The starting design is an antibody Fv that lays its CDR-H3 and CDR-L1 against a strand and neighboring helix of a Rothia peptidase C39 domain-containing protein. All structures and outcomes here come from computation, not experiment.

Target: MKRLPVIKQLTATGCGAACLAMMAKSLGIKLSYAEAAEVCSPGRDGVNALTILKGAQQLGMRGRGLRVEVDSFTALELPVILHWGFNHFVVLEKWNGANGTIVDPNHGRRRVDWEEVDSKFTGVCMQK

Starting design: VH: QVQLKESGPGLVAPSQSLSITCTVSGFSMGLRSVHWVRQPPGKGLEWLGMMSSRESNEYNSALKSRLSISKDNSKSQVFLKMNSLQTDDTAMYYCASFLWEFEKNHAYWGQGTSVTVSS VL: DIVMTQSPSSLAMSVGQKVTMNCKSSQSLYFSQFQKNFLAWYQQKPGQSPKLLIYFASTRDSGVPDRFIGSGSGTDFTLTISSVEAEDLADYFCQQRLAKSRTFGGGTKVEIK

Here is the predicted structure of the unmutated complex.
């Protein structure tokens, strides 16, 4: 029942780095937002799921990207990073099959229901 | 260690319904998605549908009116039902899992079950 | 549904010859978040279930011989067998994995003369 630290993004494009930092801390890896941002953003291309996964792997995490459905969330080993909306990332901390808790680098920790997750989740998640 | 195995009726009369069971084992994360694919004798693979969520299952648009996919998580089983069978529904029916991971795709296929639609 | 079109439908080759088959999708299979084309190739030998050969358009699955070469991007993809062997007698299918509907091409039958 260990709660994730809430790490907010410092820039408009820093949501992936914030999520990676939260995931790393859940594994006992000491990683600042700034260090996560360096690992995730090596160039001009910005942050996408690939750069987050490569960053995780550089830190010695497994860093697996999966295509899944919301029905499968009960089978996932949480926490996981979710690709959210058009170009955002959040961390799913808890899920009971209908409701859960996300940690959003923009808005902090909040509750979500199935309808919002189904609407926002793109199908791409990243495991530790 | 993922295994999928189909079980079906073998022979079905025209206009009747087809029911096939896919039993899944060796998947520690639970049942994620199971796809149904058929292959008429000497022909290609035709994707039929998938169990996604109860409200958003996806079906081959040409066959959607005749197809229903459901599951029983306690038995690790996925069910395909197809109505109003005709002789051109004669095929090998497979269940399969097509998972994607960043470094590797996974494709697990059952051995298939033969269904003949004949009077 | 994303429509997948394969050509040719069949071909017959002698051992050692180069085999080329094509797959065209009705829409791009490029997924920008992972910078990958979500296209797979399968081999199906007589009497067997399909076997994954290639994923992400050009990555060979574990244990697949180097003679199997996937290429292409976007909507146009090619599977090449650089020097065909007798054991390559099979049907070959492309599959898109971008949409939930995971549709297949019509197949290419490769026969050995």
């Amino acid at each position: 029942m260990k709660r994730l630290p809430v790490i907010k993004q410092l820039t408009a494009t820093g949501c992936g780095a914030a999520c990676l930092a939260m995931m790393a801390k859940s594994l006992g890896i000491k990683l600042s937002y700034a260090e996560a941002a360096e690992v995730c953003s090596p160039g001009r291309d910005g942050v996408n799921a690939l750069t987050i996964l490569k960053g995780a792997q550089q830190l010695g995490m497994r860093g697996r990207g999966l295509r899944v459905e919301v029905d499968s969330f009960t089978a996932l080993e949480l926490p996981v990073i979710l690709h959210w909306g058009f170009n955002h990332f959040v961390v799913l901390e808890k899920w009971n099959g209908a409701n859960g808790t996300i940690v959003d680098p923009n808005h902090g920790r909040r509750r979500v229901d199935w309808e919002e997750v189904d609407s926002k989740f793109t199908g791409v998640c990243m495991q530790k | 260690q993922v295994q999928l195995k189909e079980s079906g009726p073998g022979l079905v009369a025209p206009s009747q319904s087809l029911s096939i069971t896919c039993t899944v084992s060796g998947f520690s994360m639970g049942l994620r998605s199971v796809h149904w694919v058929r292959q008429p004798p000497g022909k290609g693979l035709e994707w039929l549908g998938m169990m996604s969520s109860r409200e958003s299952n996806e079906y081959n648009s040409a066959l959607k009116s005749r197809l229903s996919i459901s599951k029983d998580n306690s038995k690790s089983q996925v069910f395909l039902k197809m109505n109003s069978l005709q002789t051109d529904d004669t095929a090998m029916y497979y269940c399969a899992s097509f998972l994607w991971e960043f470094e590797k795709n996974h494709a697990y296929w059952g051995q298939g079950t033969s269904v003949t639609v004949s009077s | 549904d994303i429509v997948m079109t394969q050509s040719p439908s069949s071909l017959a080759m002698s051992v050692g010859q180069k085999v080329t088959m094509n797959c065209k999708s009705s829409q791009s299979l490029y997924f920008s978040q992972f910078q990958k084309n979500f296209l797979a190739w399968y081999q199906q030998k007589p009497g067997q279930s399909p076997k994954l050969l290639i994923y992400f358009a050009s990555t060979r699955d574990s244990g697949v011989p180097d003679r199997f070469i996937g290429s292409g991007s976007g909507t146009d993809f090619t599977l090449t067998i650089s020097s065909v062997e007798a054991e390559d007698l099979a049907d070959y299918f492309c599959q898109q994995r971008l949409a939930k509907s995971r549709t297949f091409g019509g197949g290419t039958k490769v026969e050995i003369k």

Numbering runs sequentially along each chain; residues marked heavy or light are the antibody's, and the rest are the target's. CDR-H3 follows the target strand from Arg64 to Arg67, CDR-L1 covers Ala49, Leu50 and Val124, and CDR-H2 and CDR-L3 meet Glu69.

The first mutant swaps light arginine 97 to serine in CDR-L3, where the backbone hydrogen-bonds to target Arg67. It is predicted to associate more readily than the starting design and becomes the baseline. That bond survives, and heavy Trp100 gains a backbone pairing with Arg67. Removing a bulky positive side chain may help the target's arginine settle.

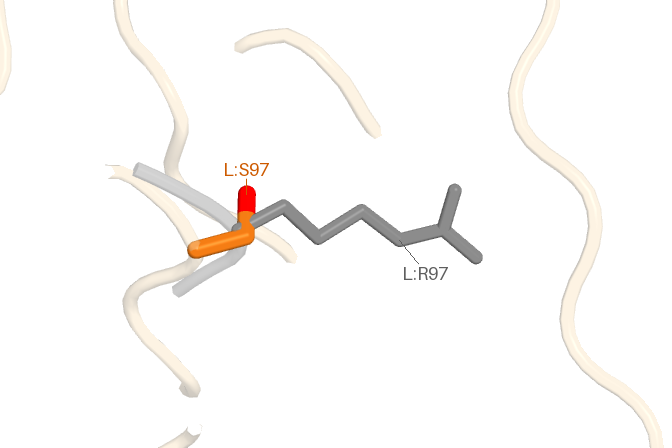
Light arginine 97 to serine, with the old side chain gray and the new orange; target residues, blue in other close-ups, are too distant to draw. Dashes in these pictures mark polar contacts in a single prediction; only those that persist from model to model count as bonds in the text.

Heavy phenylalanine 102 to isoleucine alters a CDR-H3 residue that rests on target Leu50, Leu53 and Gly65 and pairs backbones with Gly65. Owing to this swap, the modelled complex strengthens, and the change is kept. Isoleucine preserves those contacts and adds Ala49, suggesting that a branched side chain fits this hydrophobic patch better. Heavy Glu103 also gains contact with Leu53 and a salt bridge to Lys54, while light Lys100 loses its packing against Glu69.

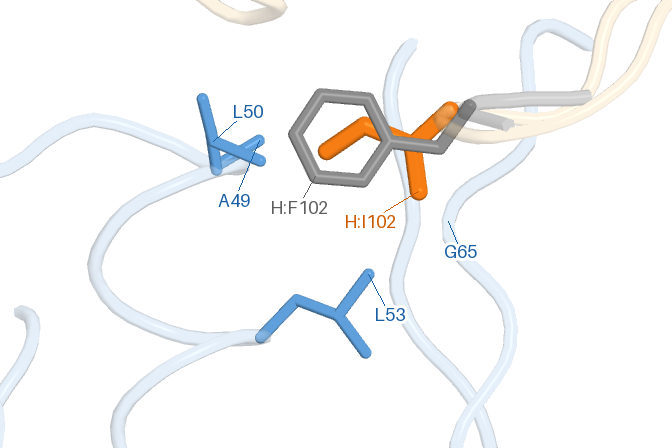
Heavy phenylalanine 102 to isoleucine, beside target Ala49, Leu50, Leu53 and Gly65.

Light glutamine 33 to phenylalanine replaces a CDR-L1 residue nestled among target Asn48, His83 and Val124, with hydrogen bonds to His83 and the Ala49 and Leu50 backbones. This mutant is expected to bind far less avidly than the baseline. No reliable pose emerges, though a rigid ring plausibly crowds the site and cannot replace the amide's bonds.

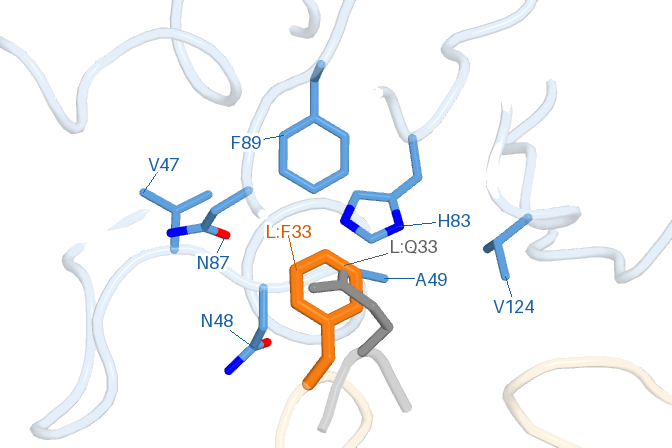
Light glutamine 33 to phenylalanine, near target Asn48, Ala49, His83 and Val124.

Light lysine 100 to arginine changes CDR-L3's salt-bridge partner for target Glu69. If tested, it is predicted to come out about level with the baseline, so lysine stays. Arginine forms the same bridge, and either positive group seems to serve.

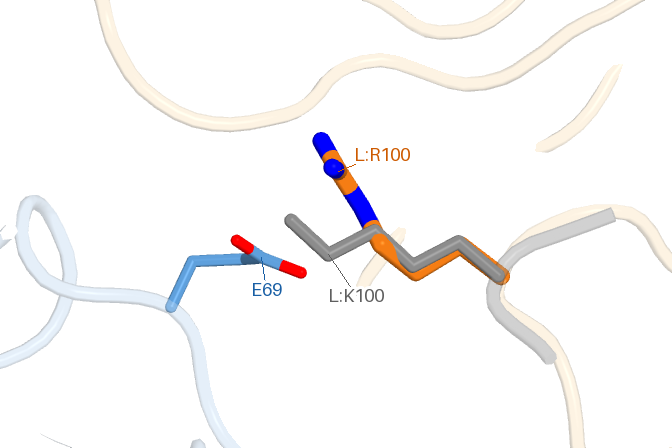
Light lysine 100 to arginine, facing target Glu69.

Heavy glutamate 101 to arginine comes with light serine 32 to glycine. The CDR-H3 glutamate salt-bridges target Arg64 and lies against Leu66; the CDR-L1 serine's backbone bonds to Asn48. This mutant is computed to associate far less readily than the baseline. Its placement is uncertain. A positive charge facing Arg64 could be responsible, as could a looser loop from glycine, but the swaps are not separated.

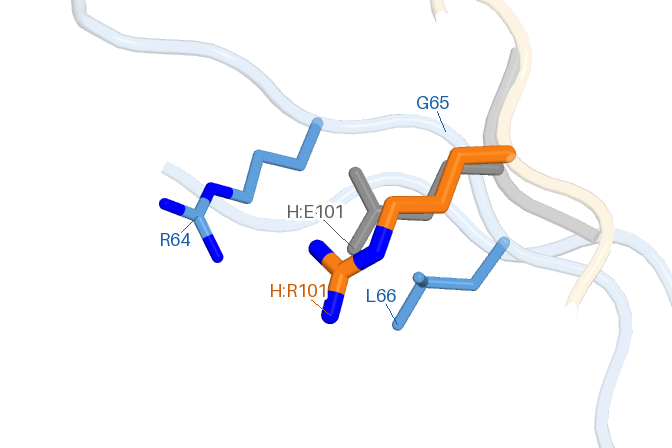
Heavy glutamate 101 to arginine, with target Arg64, Gly65 and Leu66.

Heavy leucine 31 to isoleucine reshapes a CDR-H1 side chain touching target Leu76. The modelled complex holds much as before, and the swap is not kept. Contact moves to Ser72, apparently an even trade.

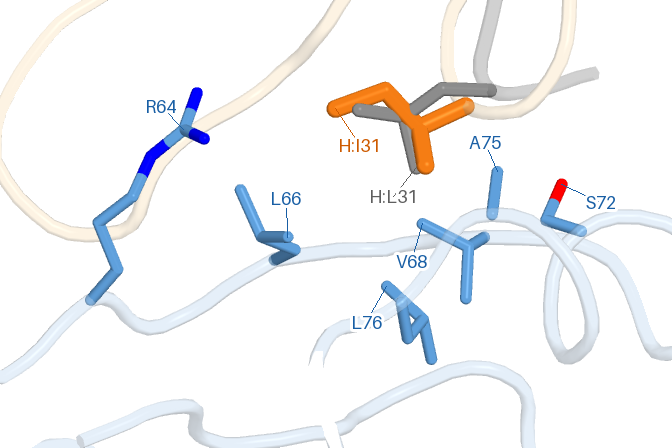
Heavy leucine 31 to isoleucine, near target Ser72, Ala75 and Leu76.

Light threonine 59 to asparagine falls in CDR-L2, at a position with no lasting target contact. The mutant is expected to bind about as well as the baseline, which stands. Asparagine also stays clear of the target, probably explaining the indifference.

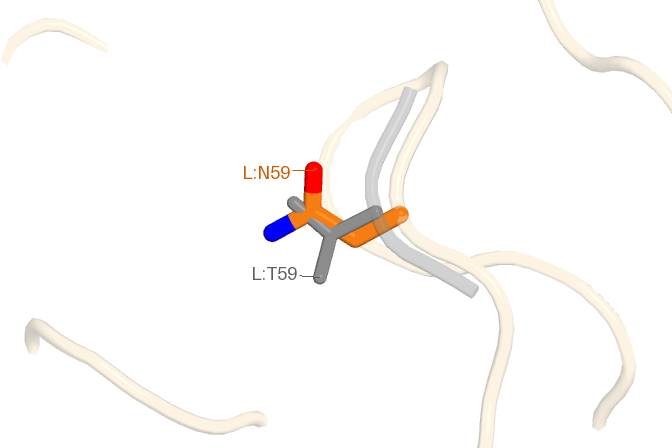
Light threonine 59 to asparagine, with no target residue near enough to show.

Light glutamine 33 to methionine removes the amide that bonds to target Ala49 and His83. The prediction puts it behind the baseline. Methionine still fits against Asn48, Ala49, His83 and Val124, but the position's hydrogen bonds vanish and light Phe34 leaves Arg67. Similar bulk alone appears insufficient.

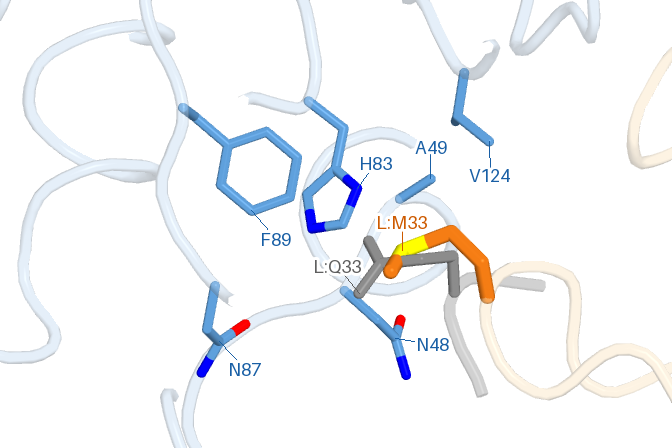
Light glutamine 33 to methionine, among target Asn48, Ala49, His83 and Val124.

Light glutamine 33 to arginine puts a longer, charged group in the same niche by target Ala49 and His83. This mutant is predicted to associate much less readily than the baseline. Arginine touches His83, Val124 and Thr122 and bonds to the Thr122 backbone, but glutamine's bonds are gone, as is the one from light Ser32 to Asn48. The extra length may push the loop out of register.

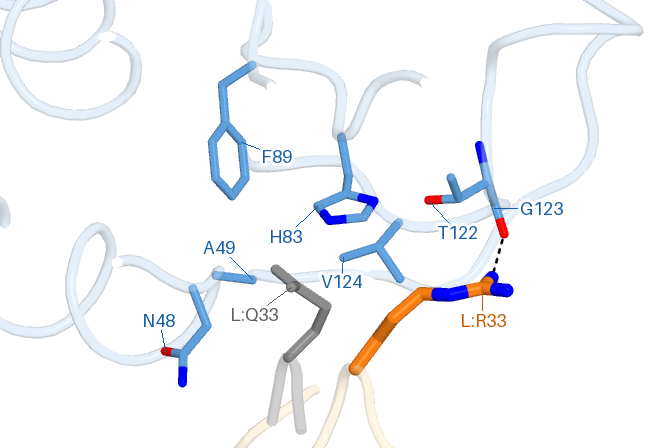
Light glutamine 33 to arginine, with target His83, Thr122 and Val124.

Light glutamine 33 to valine trades the amide reaching target His83 for a short hydrophobic branch. With this swap, the computed complex weakens relative to the baseline. Valine contacts Ala49 and His83 but retains only the backbone bond with Ala49. Light Ser32 releases Asn48, light Phe31 and Phe34 leave Arg67, and light Arg102 brings a like charge near Arg67. A poor fit here seems to unsettle neighboring residues.

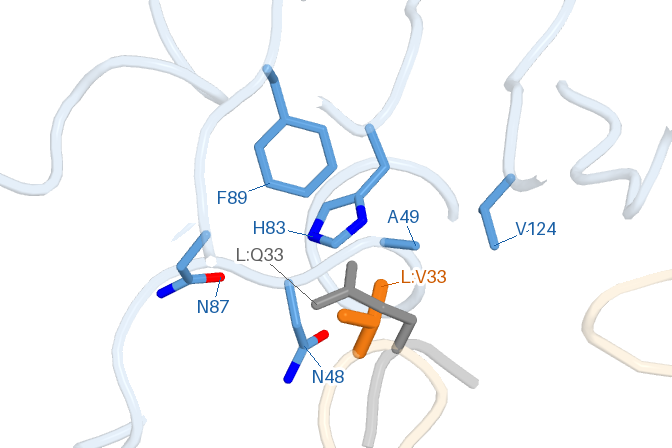
Light glutamine 33 to valine, beside target Asn48, Ala49 and His83.

Heavy glutamate 101 to serine removes the acid that pairs with target Arg64 and leans on Leu66. The mutant is expected to bind far less avidly than the baseline. Serine only grazes the strand, heavy Ile102 loses Ala49, and heavy Glu103 loses its Lys54 bridge, although light Phe34 picks up Gly65. This lone swap suggests that the Arg64 salt bridge anchors CDR-H3.

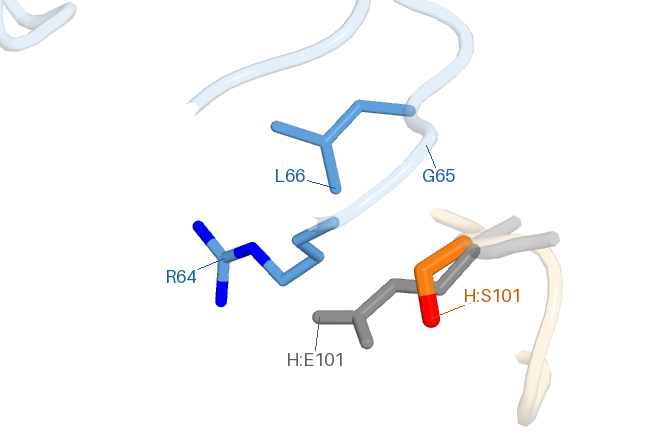
Heavy glutamate 101 to serine, alongside target Arg64, Gly65 and Leu66.

Heavy arginine 54 to tyrosine is paired with heavy leucine 99 to isoleucine. The CDR-H2 arginine rests on target Trp114 and bonds through its backbone to Asp71; the CDR-H3 leucine touches Leu66. If tested, the pair is expected to land far behind the baseline. Tyrosine keeps Trp114 but loses Asp71, and isoleucine makes no steady contact. Either loss could matter, as could removing positive charge near an acid.

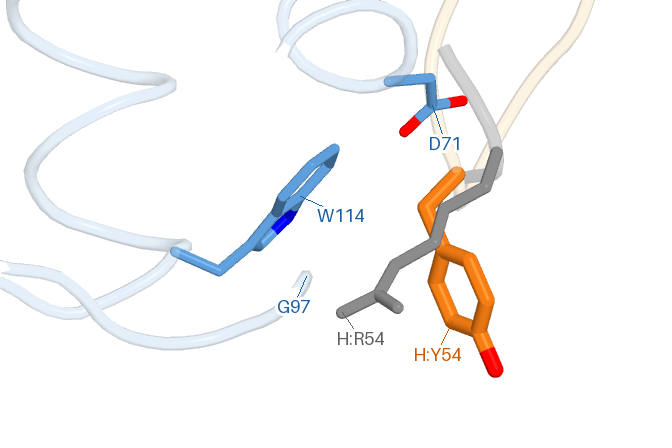
Heavy arginine 54 to tyrosine, near target Asp71 and Trp114.

Heavy tryptophan 100 to arginine comes with light phenylalanine 34 to arginine. The CDR-H3 tryptophan lies against target Arg67 and pairs with its backbone, while the CDR-L1 phenylalanine covers Leu66, Arg67 and Val124. The mutant is predicted to associate far less readily than the baseline. There is no dependable pose to interpret, but added positive charge around Arg67 is a plausible cause.

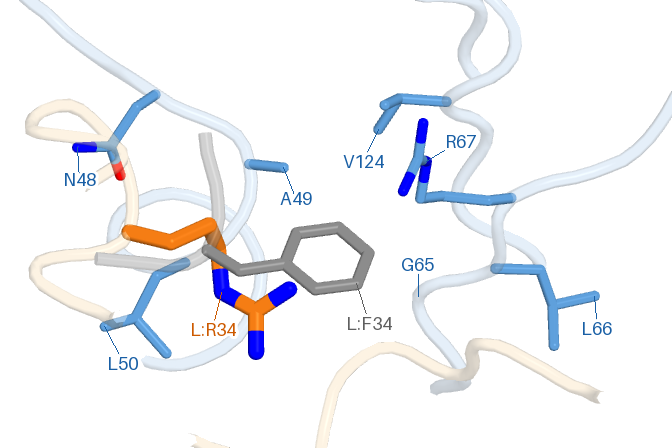
Light phenylalanine 34 to arginine, overlaid on the earlier design's pose beside target Leu66, Arg67 and Val124.

Heavy serine 33 to lysine accompanies heavy tryptophan 100 to glutamine. The CDR-H1 serine has no steady partner, and the tryptophan sits on target Arg67. Owing to these swaps, the modelled complex strengthens greatly, and both join the baseline. Lysine salt-bridges Asp71, glutamine keeps the packing and backbone pairing with Arg67 while adding a side-chain hydrogen bond, and the heavy Ser53 backbone bonds to Glu69. Better polar matching probably explains the gain, though neither swap can be credited alone.

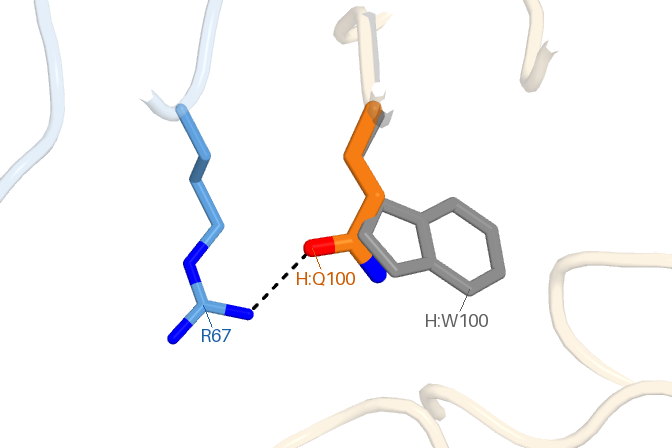
Heavy tryptophan 100 to glutamine, against target Arg67.

Light glutamine 33 to asparagine shortens the amide side chain that bonds to target Ala49 and His83. This mutant is expected to bind less avidly than the baseline, so glutamine stays. Asparagine keeps the same bonds and packing and also presses on Ala49, so the contacts do not explain the decline. Its shorter reach may strain the geometry.

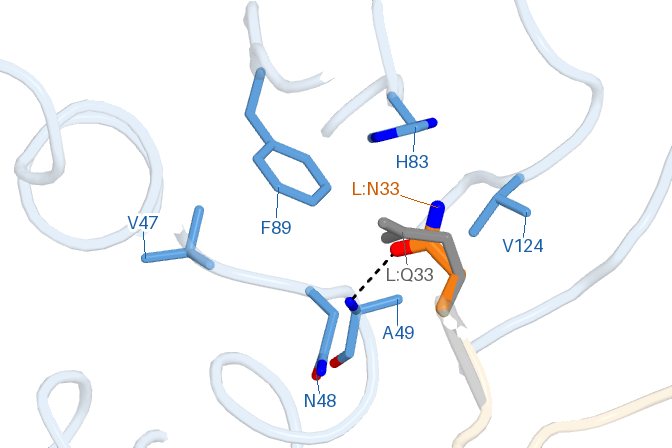
Light glutamine 33 to asparagine, among target Asn48, Ala49, His83 and Val124.

The best design carries light Ser97 with heavy Lys33, Gln100 and Ile102. It has a confidently modelled interface and is predicted to bind far better than the start.

Final design: VH: QVQLKESGPGLVAPSQSLSITCTVSGFSMGLRKVHWVRQPPGKGLEWLGMMSSRESNEYNSALKSRLSISKDNSKSQVFLKMNSLQTDDTAMYYCASFLQEIEKNHAYWGQGTSVTVSS VL: DIVMTQSPSSLAMSVGQKVTMNCKSSQSLYFSQFQKNFLAWYQQKPGQSPKLLIYFASTRDSGVPDRFIGSGSGTDFTLTISSVEAEDLADYFCQQSLAKSRTFGGGTKVEIK

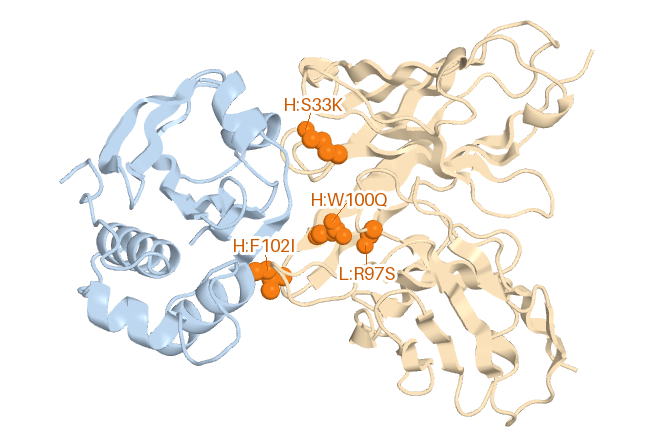
The final complex, with the target pale blue, the antibody pale orange and the changed side chains as orange spheres.

The predictions favor a CDR-H3 that pairs with the target's backbone at Gly65 and Arg67, offering an acid at heavy 101 for Arg64 and a branched hydrophobe at heavy 102 for Ala49, Leu50 and Leu53. They favor glutamine at heavy 100 for Arg67 together with lysine at heavy 33 for Asp71, a small neutral residue at light 97, and glutamine at light 33 over every replacement tried. Light 100 can meet Glu69 with lysine or arginine, and heavy 31 and light 59 tolerate conservative swaps. The models argue against losing the heavy 101 acid or changing the length or amide of light 33 and, less certainly because those swaps came in pairs, against crowding Arg67 with positive charge or disturbing heavy Arg54 and Leu99.